A serine set between an aspartate and a cluster of three methionines is the landmark of this binding site, on a carrier domain-containing protein from Verrucomicrobiales.

Target sequence: MPQAPITPDSVIELLTSEHILEPQEPIAPDTDLFTLGLDSMAMMQLLLQIEERFRLSVSPAEMTRDRFATAGALASFLGEKRRLAA

Starting antibody Fv: VH: EVQLVESGGGLVQPGRSLRLSCTASGFTLSKYFISWVRQAPGKGLEWVAEIAYLFAPGHTEYAESVKGRFTISRDDSKSIVYLQMNSLRTEDTALYYCTRANGTRSALSREYYFPLAVWGKGTTVTVSS VL: DIQMTQSPSSVSASVGDRVTITCRASQSIRSYLNWYQQKPGKAPKLLIYAASNLESGVPSRFSGSGSGTDFTLTISSLQPEDFASYFCQQRRRHPVTFGGGTKVEME

Modelled complex:
Amino acid sequence: MPQAPITPDSVIELLTSEHILEPQEPIAPDTDLFTLGLDSMAMMQLLLQIEERFRLSVSPAEMTRDRFATAGALASFLGEKRRLAA
Amino acid sequence: EVQLVESGGGLVQPGRSLRLSCTASGFTLSKYFISWVRQAPGKGLEWVAEIAYLFAPGHTEYAESVKGRFTISRDDSKSIVYLQMNSLRTEDTALYYCTRANGTRSALSREYYFPLAVWGKGTTVTVSS
Amino acid sequence: DIQMTQSPSSVSASVGDRVTITCRASQSIRSYLNWYQQKPGKAPKLLIYAASNLESGVPSRFSGSGSGTDFTLTISSLQPEDFASYFCQQRRRHPVTFGGGTKVEME
């Protein structure tokens, strides 16, 4: 039962390969995603892609700005969510 | 059957307030964007406001022309989306549609798209002295 | 904000004609472009999403093409029920914006 890894790099790869964000420079784990254009449409795209790639469903109650502000924070949140579901 | 029914339109004087309701049936609001789009008589379509089920209590967006005057909100237990319109102006006169944006995949990519797939019949707001 | 420029503003055409409507975005919207049809007194109806995908129940005489900034809606053989107004819309970025519309009317 292989699971896609959840790391800052895999989150960055998701954001770029699925065209959720189109940055002019590479995204670092601490880059502020909201300033790069993570608006409500990009957020909805991201949630659907997270479900498909990482097999995790994120509810609105779990969403906070700090959890989605950077690839590092998002990876930490999703990794913890996966661990608690196991 | 998926339906959106708008209500609450009417004739009001400039500077007054009005609240529109969009009653949804046949689906749950918590998975979609719900938007208000208006059309002035004989004119084109103008997106006004939108609410998404992102973050509690929800993420809202507004056209610049209504920002600070209009507030979109939702009551998921009643399946209703509201548009509170304050400080109304004559240029707000329009037929107001409630719409639902579906998350839909393209056959050509893995991206999701959010077209406005479901429309109500609209409710008319007339702002006049 | 992303401006959507739609042309022409109106078209006079006959049944059987090929009708082409264009829409240009002020910056790339990739394929996040939708087309709607609106008949007088009715709500808009989704025709095409993601630039080229027909919504369920839309006749195959309608087609969409383009990506990036330039988009086209084509009606290959105009039918009596196709006399209507047509609007493009981008949903790449907020605020959501529509083109100004194209009225297709009987010659």

All structures and binding effects described here are predictions; nothing has been measured. Antibody residues carry H: (heavy) or L: (light) and are numbered sequentially along each chain. Unprefixed residues belong to the target.

At the start, CDR-H1 and CDR-H2 cover that serine, S40, and the nearby methionines. CDR-H3 reaches Q45, L48 and the acidic E18 and E52, while the light chain meets H19, E22 and M41.

## Design 1

H:R105Y/L:R91T replaces two arginines, the first salt-bridged to E52 and the second resting on M41. The pair is predicted to be neutral, so the starting Fv remains the working design. H:Y105 lies against L48, and L:T91 still meets M41. New nonpolar contact may offset the lost salt bridge.

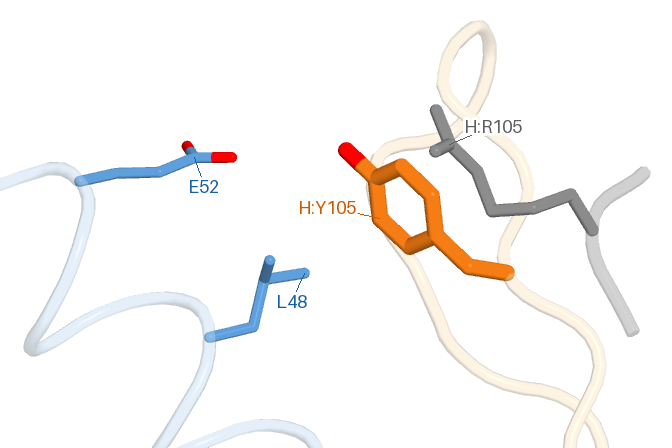
H:R105Y near L48 and E52, with the old binder laid onto the new pose, the old side chain gray, the new orange and target residues blue. Only one of the repeated predictions is pictured each time, with dashes for its possible hydrogen bonds; some don't hold up in repeat predictions, and the text doesn't count them.

## Design 2

In H:F33I/L:R30Y, the outgoing phenylalanine covers S40, M41 and M44, and the arginine hydrogen-bonds to H19. Predicted affinity is about the same, and neither substitution is kept. H:I33 retains only M44, while L:Y30 touches H19 and hydrogen-bonds to E22, so a loss and a gain may cancel.

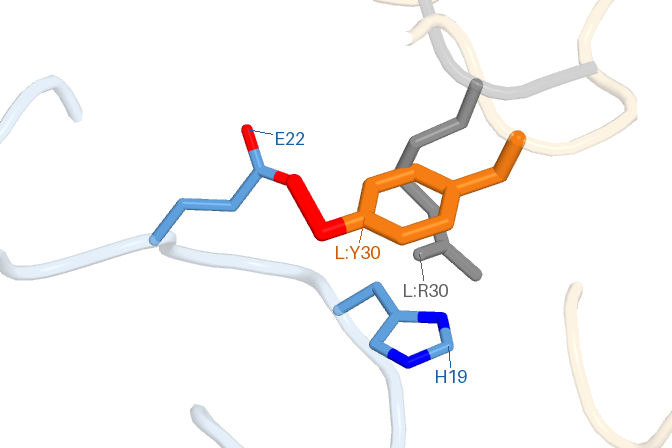
L:R30Y beside H19 and E22.

## Design 3

H:R110K/H:E111Y alters neighbors in CDR-H3. The arginine pairs with E18 and E52 and makes a backbone hydrogen bond to Q49; the glutamate rests on H19. The predicted effect is positive, and this becomes the working design.

H:K110 keeps E18 and Q49 but loses E52. H:Y111 hydrogen-bonds to the side chain and backbone of E18 and lies against Q45. Removing a negative charge near E18 plausibly helps, though this pair alone cannot assign credit.

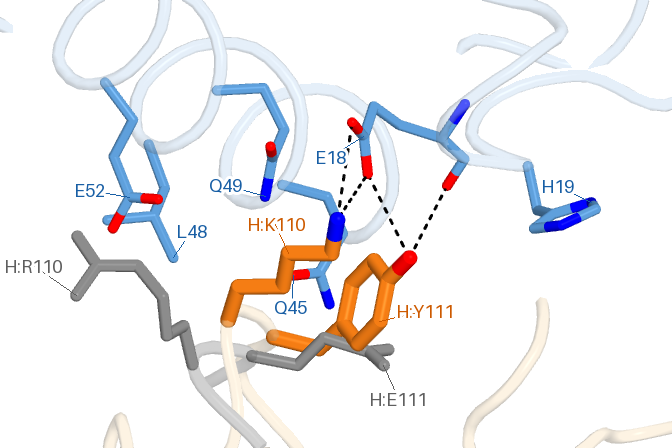
H:R110K/H:E111Y among E18, H19, Q45, Q49 and E52, with the old binder laid onto the new pose.

## Design 4

H:K110Y/L:Y32R replaces the lysine paired with E18 and a tyrosine that grazes Q45. It scores far below the working design and is dropped. The complex cannot be modelled reliably, so there are no new contacts to explain the result or single out either substitution.

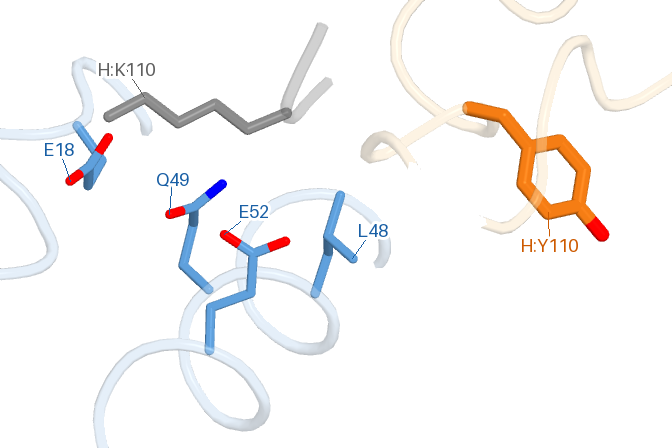
H:K110Y near E18, Q49 and E52, with the variant laid onto the earlier design's pose.

## Design 5

H:E50T/H:L54W changes a glutamate at the edge of S40 and a leucine nestled among S40, M43, M44 and M63. The pair is predicted to impair binding and is set aside. H:W54 meets the same four residues and H:T50 still skims S40, but CDR-H3 loses hydrogen bonds to Q49 and E18. The bulky indole may shift the fit, although losing the glutamate could also matter.

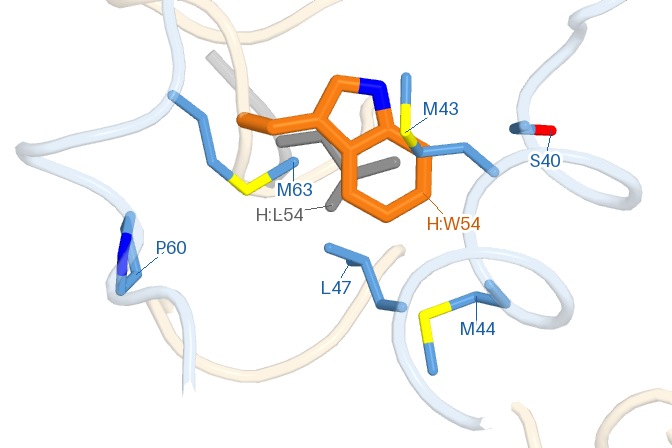
H:L54W among S40, M43, M44 and M63.

## Design 6

L:R93K exchanges an arginine that only brushes E22, D39 and M41. Predicted binding is essentially unchanged, and the arginine stays. The lysine just reaches D39, suggesting that either cation suits this peripheral position.

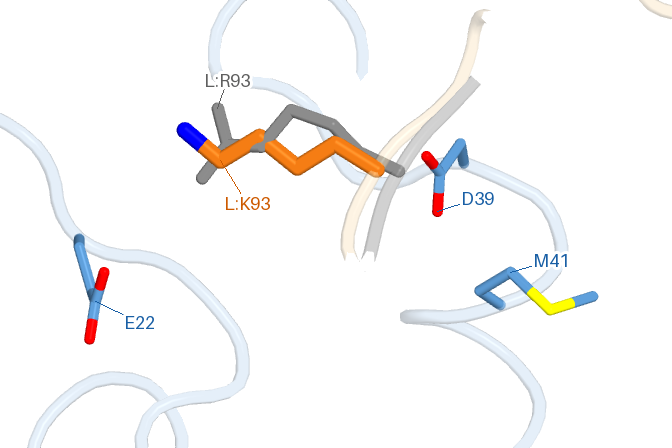
L:R93K near E22, D39 and M41.

## Design 7

H:K110R restores the original arginine where lysine engages E18 and Q49. It scores level with the working design, which keeps lysine. The salt bridge to E52 returns without evident benefit. Since this variant differs from the start only by H:E111Y, that substitution appears to account for the gain in design 3.

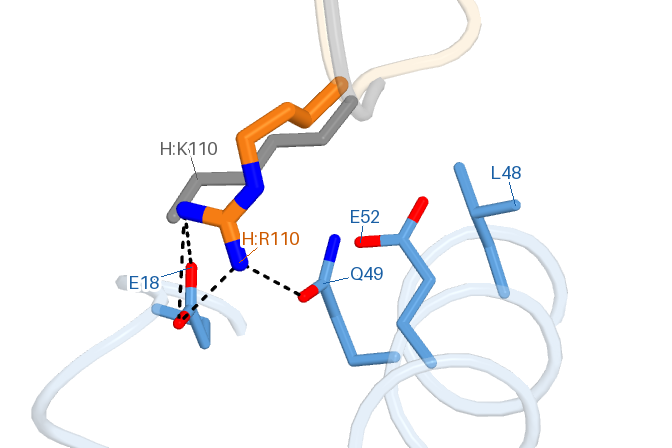
H:K110R with E18, Q49 and E52.

## Design 8

H:R105V/H:Y111V removes an arginine contacting L48 and E52, along with the tyrosine on E18 and Q45. The predicted effect is neutral, and the working design stands. H:V105 makes no lasting contact, and H:V111 only skims Q45 and L48. The tyrosine's hydrogen bonds thus look dispensable: its earlier benefit may come mostly from displacing glutamate.

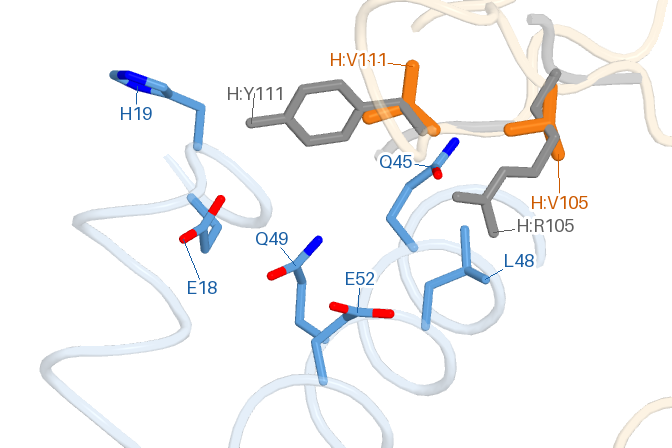
H:R105V/H:Y111V near E18, Q45, L48 and E52.

## Design 9

H:F55H changes a ring surrounded by F34, M43, M63, T64 and R65. Predicted affinity is lower, so phenylalanine stays. The histidine contacts only P60, and neighboring H:L54 loses M43. A smaller, more polar ring is probably a poor match for this largely hydrophobic patch.

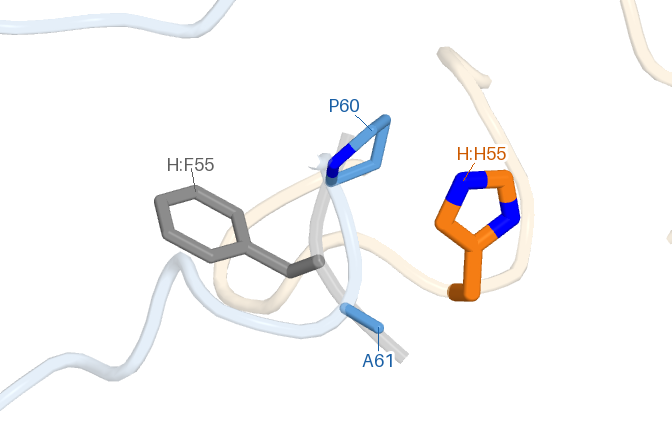
H:F55H by P60 and A61, with the old binder laid onto the new pose.

## Design 10

H:L54F puts a phenyl ring where leucine touches S40, M43, M44 and M63. It is predicted to improve binding and is carried forward. The partners are the same, and H:F33 regains contact with M41. Flexible methionines accommodate aromatic faces well, and phenylalanine may fill the space better than leucine without the bulk of tryptophan.

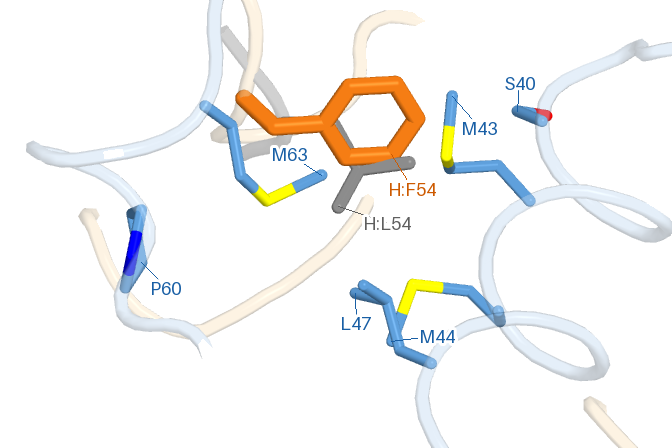
H:L54F among S40, M43, M44 and M63.

## Design 11

H:Y53S/L:R92K replaces a tyrosine lying on M44 and P60, and an arginine that engages E22 and the backbone of H19. The predicted effect is strongly negative, and both are discarded. H:S53 has no stable contact; L:K92 holds H19 but loses E22. Either the missing ring or the missing salt bridge could be responsible.

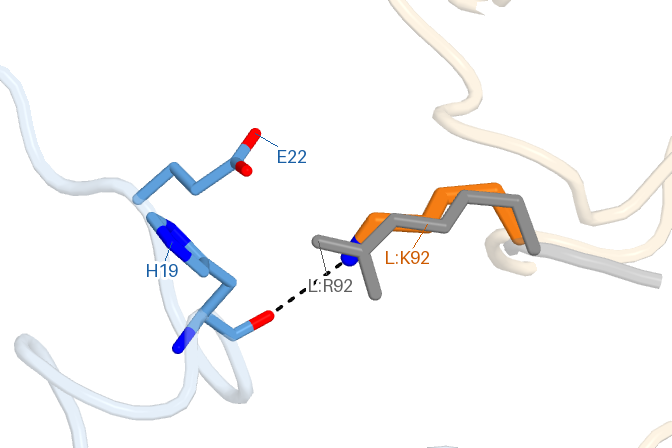
L:R92K beside H19 and E22.

## Design 12

H:Y112I/L:R91A shrinks two side chains. The tyrosine touches L48 and makes a backbone hydrogen bond to Q45, while the arginine leans on M41. Predicted affinity is higher, and both enter the working design.

H:I112 keeps those contacts and adds packing against Q45, and L:A91 still meets M41. Hydrogen bonds appear from L:Y32 to Q45 and from H:E50 to S40. Compact nonpolar side chains may let the surfaces settle together, but the two contributions cannot be separated.

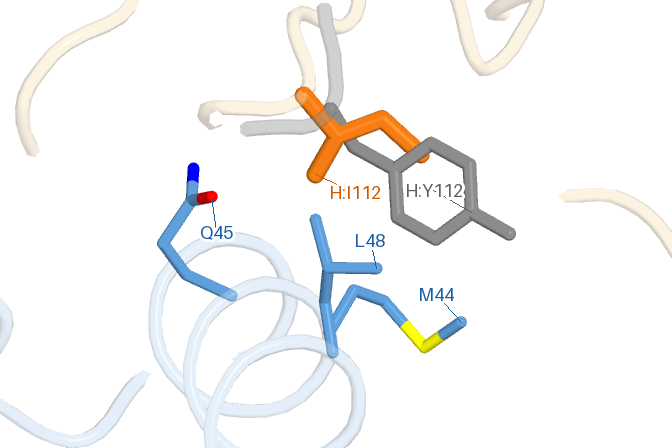
H:Y112I with M44, Q45 and L48.

## Design 13

H:F33I/H:Y111K changes the ring over S40 and M44 and the tyrosine on E18 and Q45. Predicted affinity is much lower, and the pair is rejected. H:I33 scarcely reaches its partners. H:K111 forms a salt bridge to E18 while H:K110 loses its own, so adjacent lysines may compete for one carboxylate, compounding the lost packing.

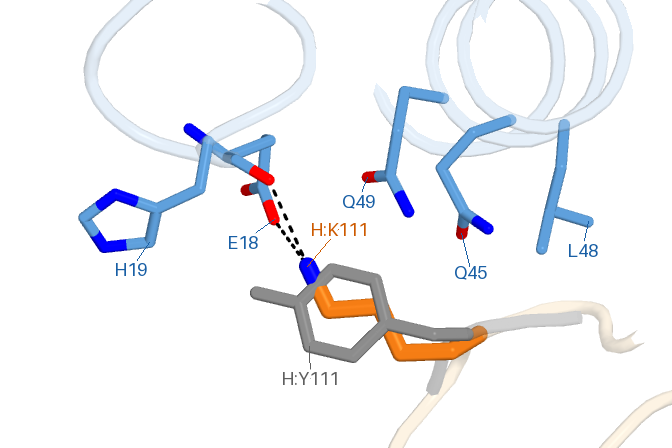
H:Y111K near E18, H19 and Q45.

## Design 14

L:H94L replaces a histidine that lies against D39 and M41, with both backbone and side-chain hydrogen bonds to D39. The substitution is predicted to be neutral and is not adopted. Leucine preserves the packing and the backbone bond, suggesting that the side-chain bond adds little.

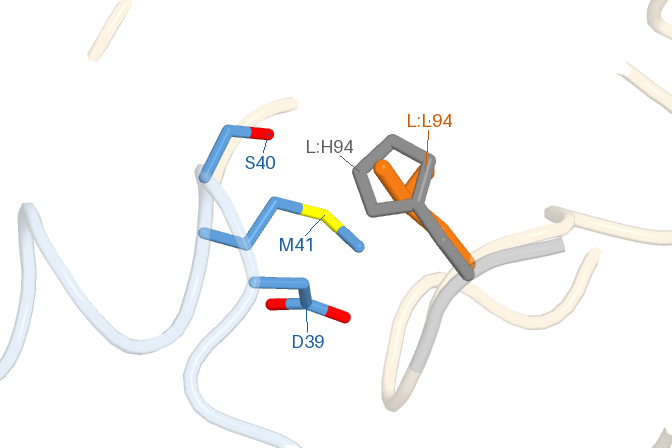
L:H94L beside D39, S40 and M41.

## Design 15

H:K110R/L:A91G revisits the lysine on E18 and Q49 and the alanine on M41. It scores about the same as the working design, which is retained. Arginine reproduces the lysine's contacts, while glycine hardly reaches M41. The alanine's methyl group therefore seems to contribute little.

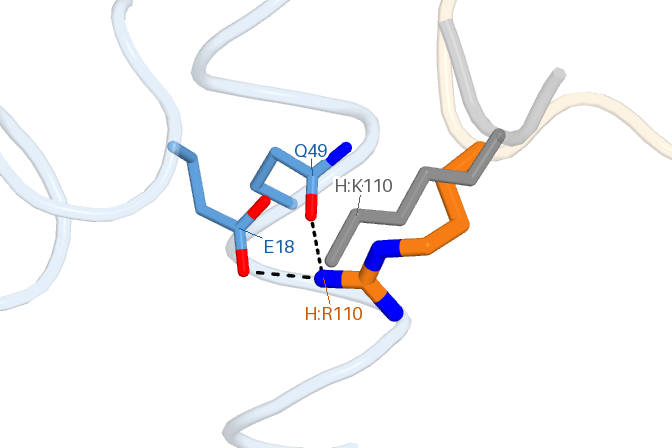
H:K110R with E18 and Q49.

## Design 16

L:R92K now comes alone, at the arginine linked to H19 and E22. Predicted affinity holds steady, and arginine is kept. Lysine again loses the E22 salt bridge, here without apparent cost. That points to H:Y53S as the main problem in design 11, although the background has since changed.

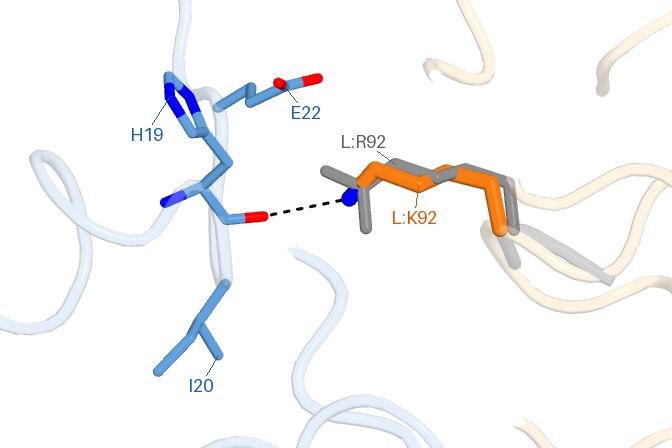
L:R92K near H19, I20 and E22.

## Design 17

H:F33I, by itself, replaces the ring covering S40 and M44. It is predicted to be deleterious and is left out. Isoleucine makes only glancing contact, probably because it lacks the ring's reach. This may explain part of the drop in design 13; in design 2, L:R30Y or the different background may mask the cost.

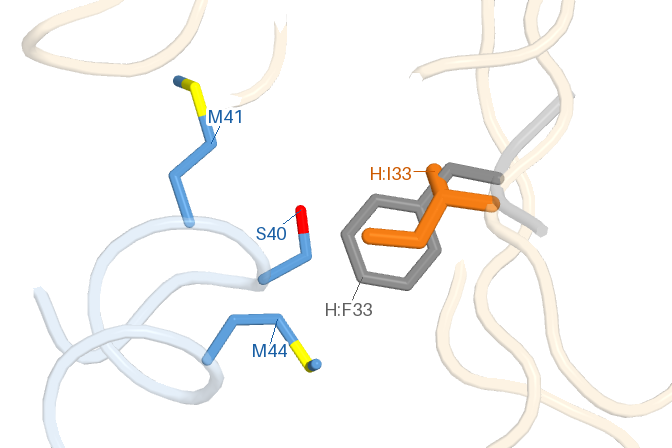
H:F33I by S40, M41 and M44.

## The final design

The best overall is design 12, carrying H:L54F/H:R110K/H:E111Y/H:Y112I/L:R91A. Its predicted affinity is far higher than that of the starting Fv, and its interface is modelled with confidence.

Final sequence: VH: EVQLVESGGGLVQPGRSLRLSCTASGFTLSKYFISWVRQAPGKGLEWVAEIAYFFAPGHTEYAESVKGRFTISRDDSKSIVYLQMNSLRTEDTALYYCTRANGTRSALSKYIYFPLAVWGKGTTVTVSS VL: DIQMTQSPSSVSASVGDRVTITCRASQSIRSYLNWYQQKPGKAPKLLIYAASNLESGVPSRFSGSGSGTDFTLTISSLQPEDFASYFCQQARRHPVTFGGGTKVEME

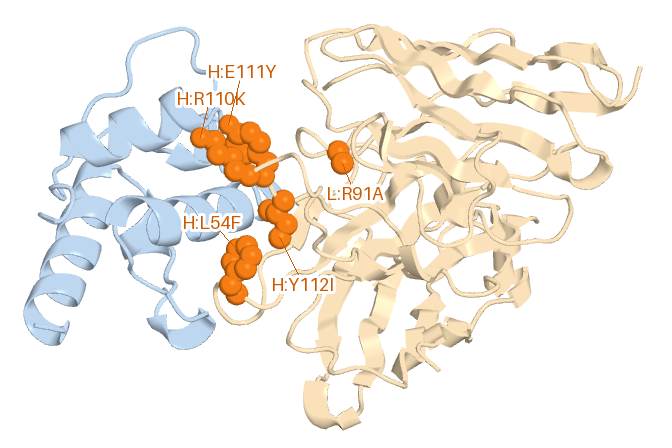
The whole final complex, with the target pale blue, the binder pale orange and side chains that differ from the start as orange spheres.

The predictions favor aromatic rings across the methionine-rich surface: H:F33 over S40 and M44, H:F54 and H:F55 against M43 and M63, and probably H:Y53 on M44 and P60. Beside these, they favor compact nonpolar residues at H:112 and L:91, a benefit seen only as a pair, facing Q45, L48 and M41. Near E18, they accept lysine or arginine at H:110 and prefer an uncharged residue at H:111. Salt bridges to E52 and E22 appear optional.

The changes to avoid, on these predictions, are smaller or more polar replacements for the rings at H:33, H:55 and probably H:53. Tryptophan at H:54, threonine at H:50, tyrosine at H:110, lysine at H:111 and arginine at L:32 also call for caution, though each appears only alongside another substitution.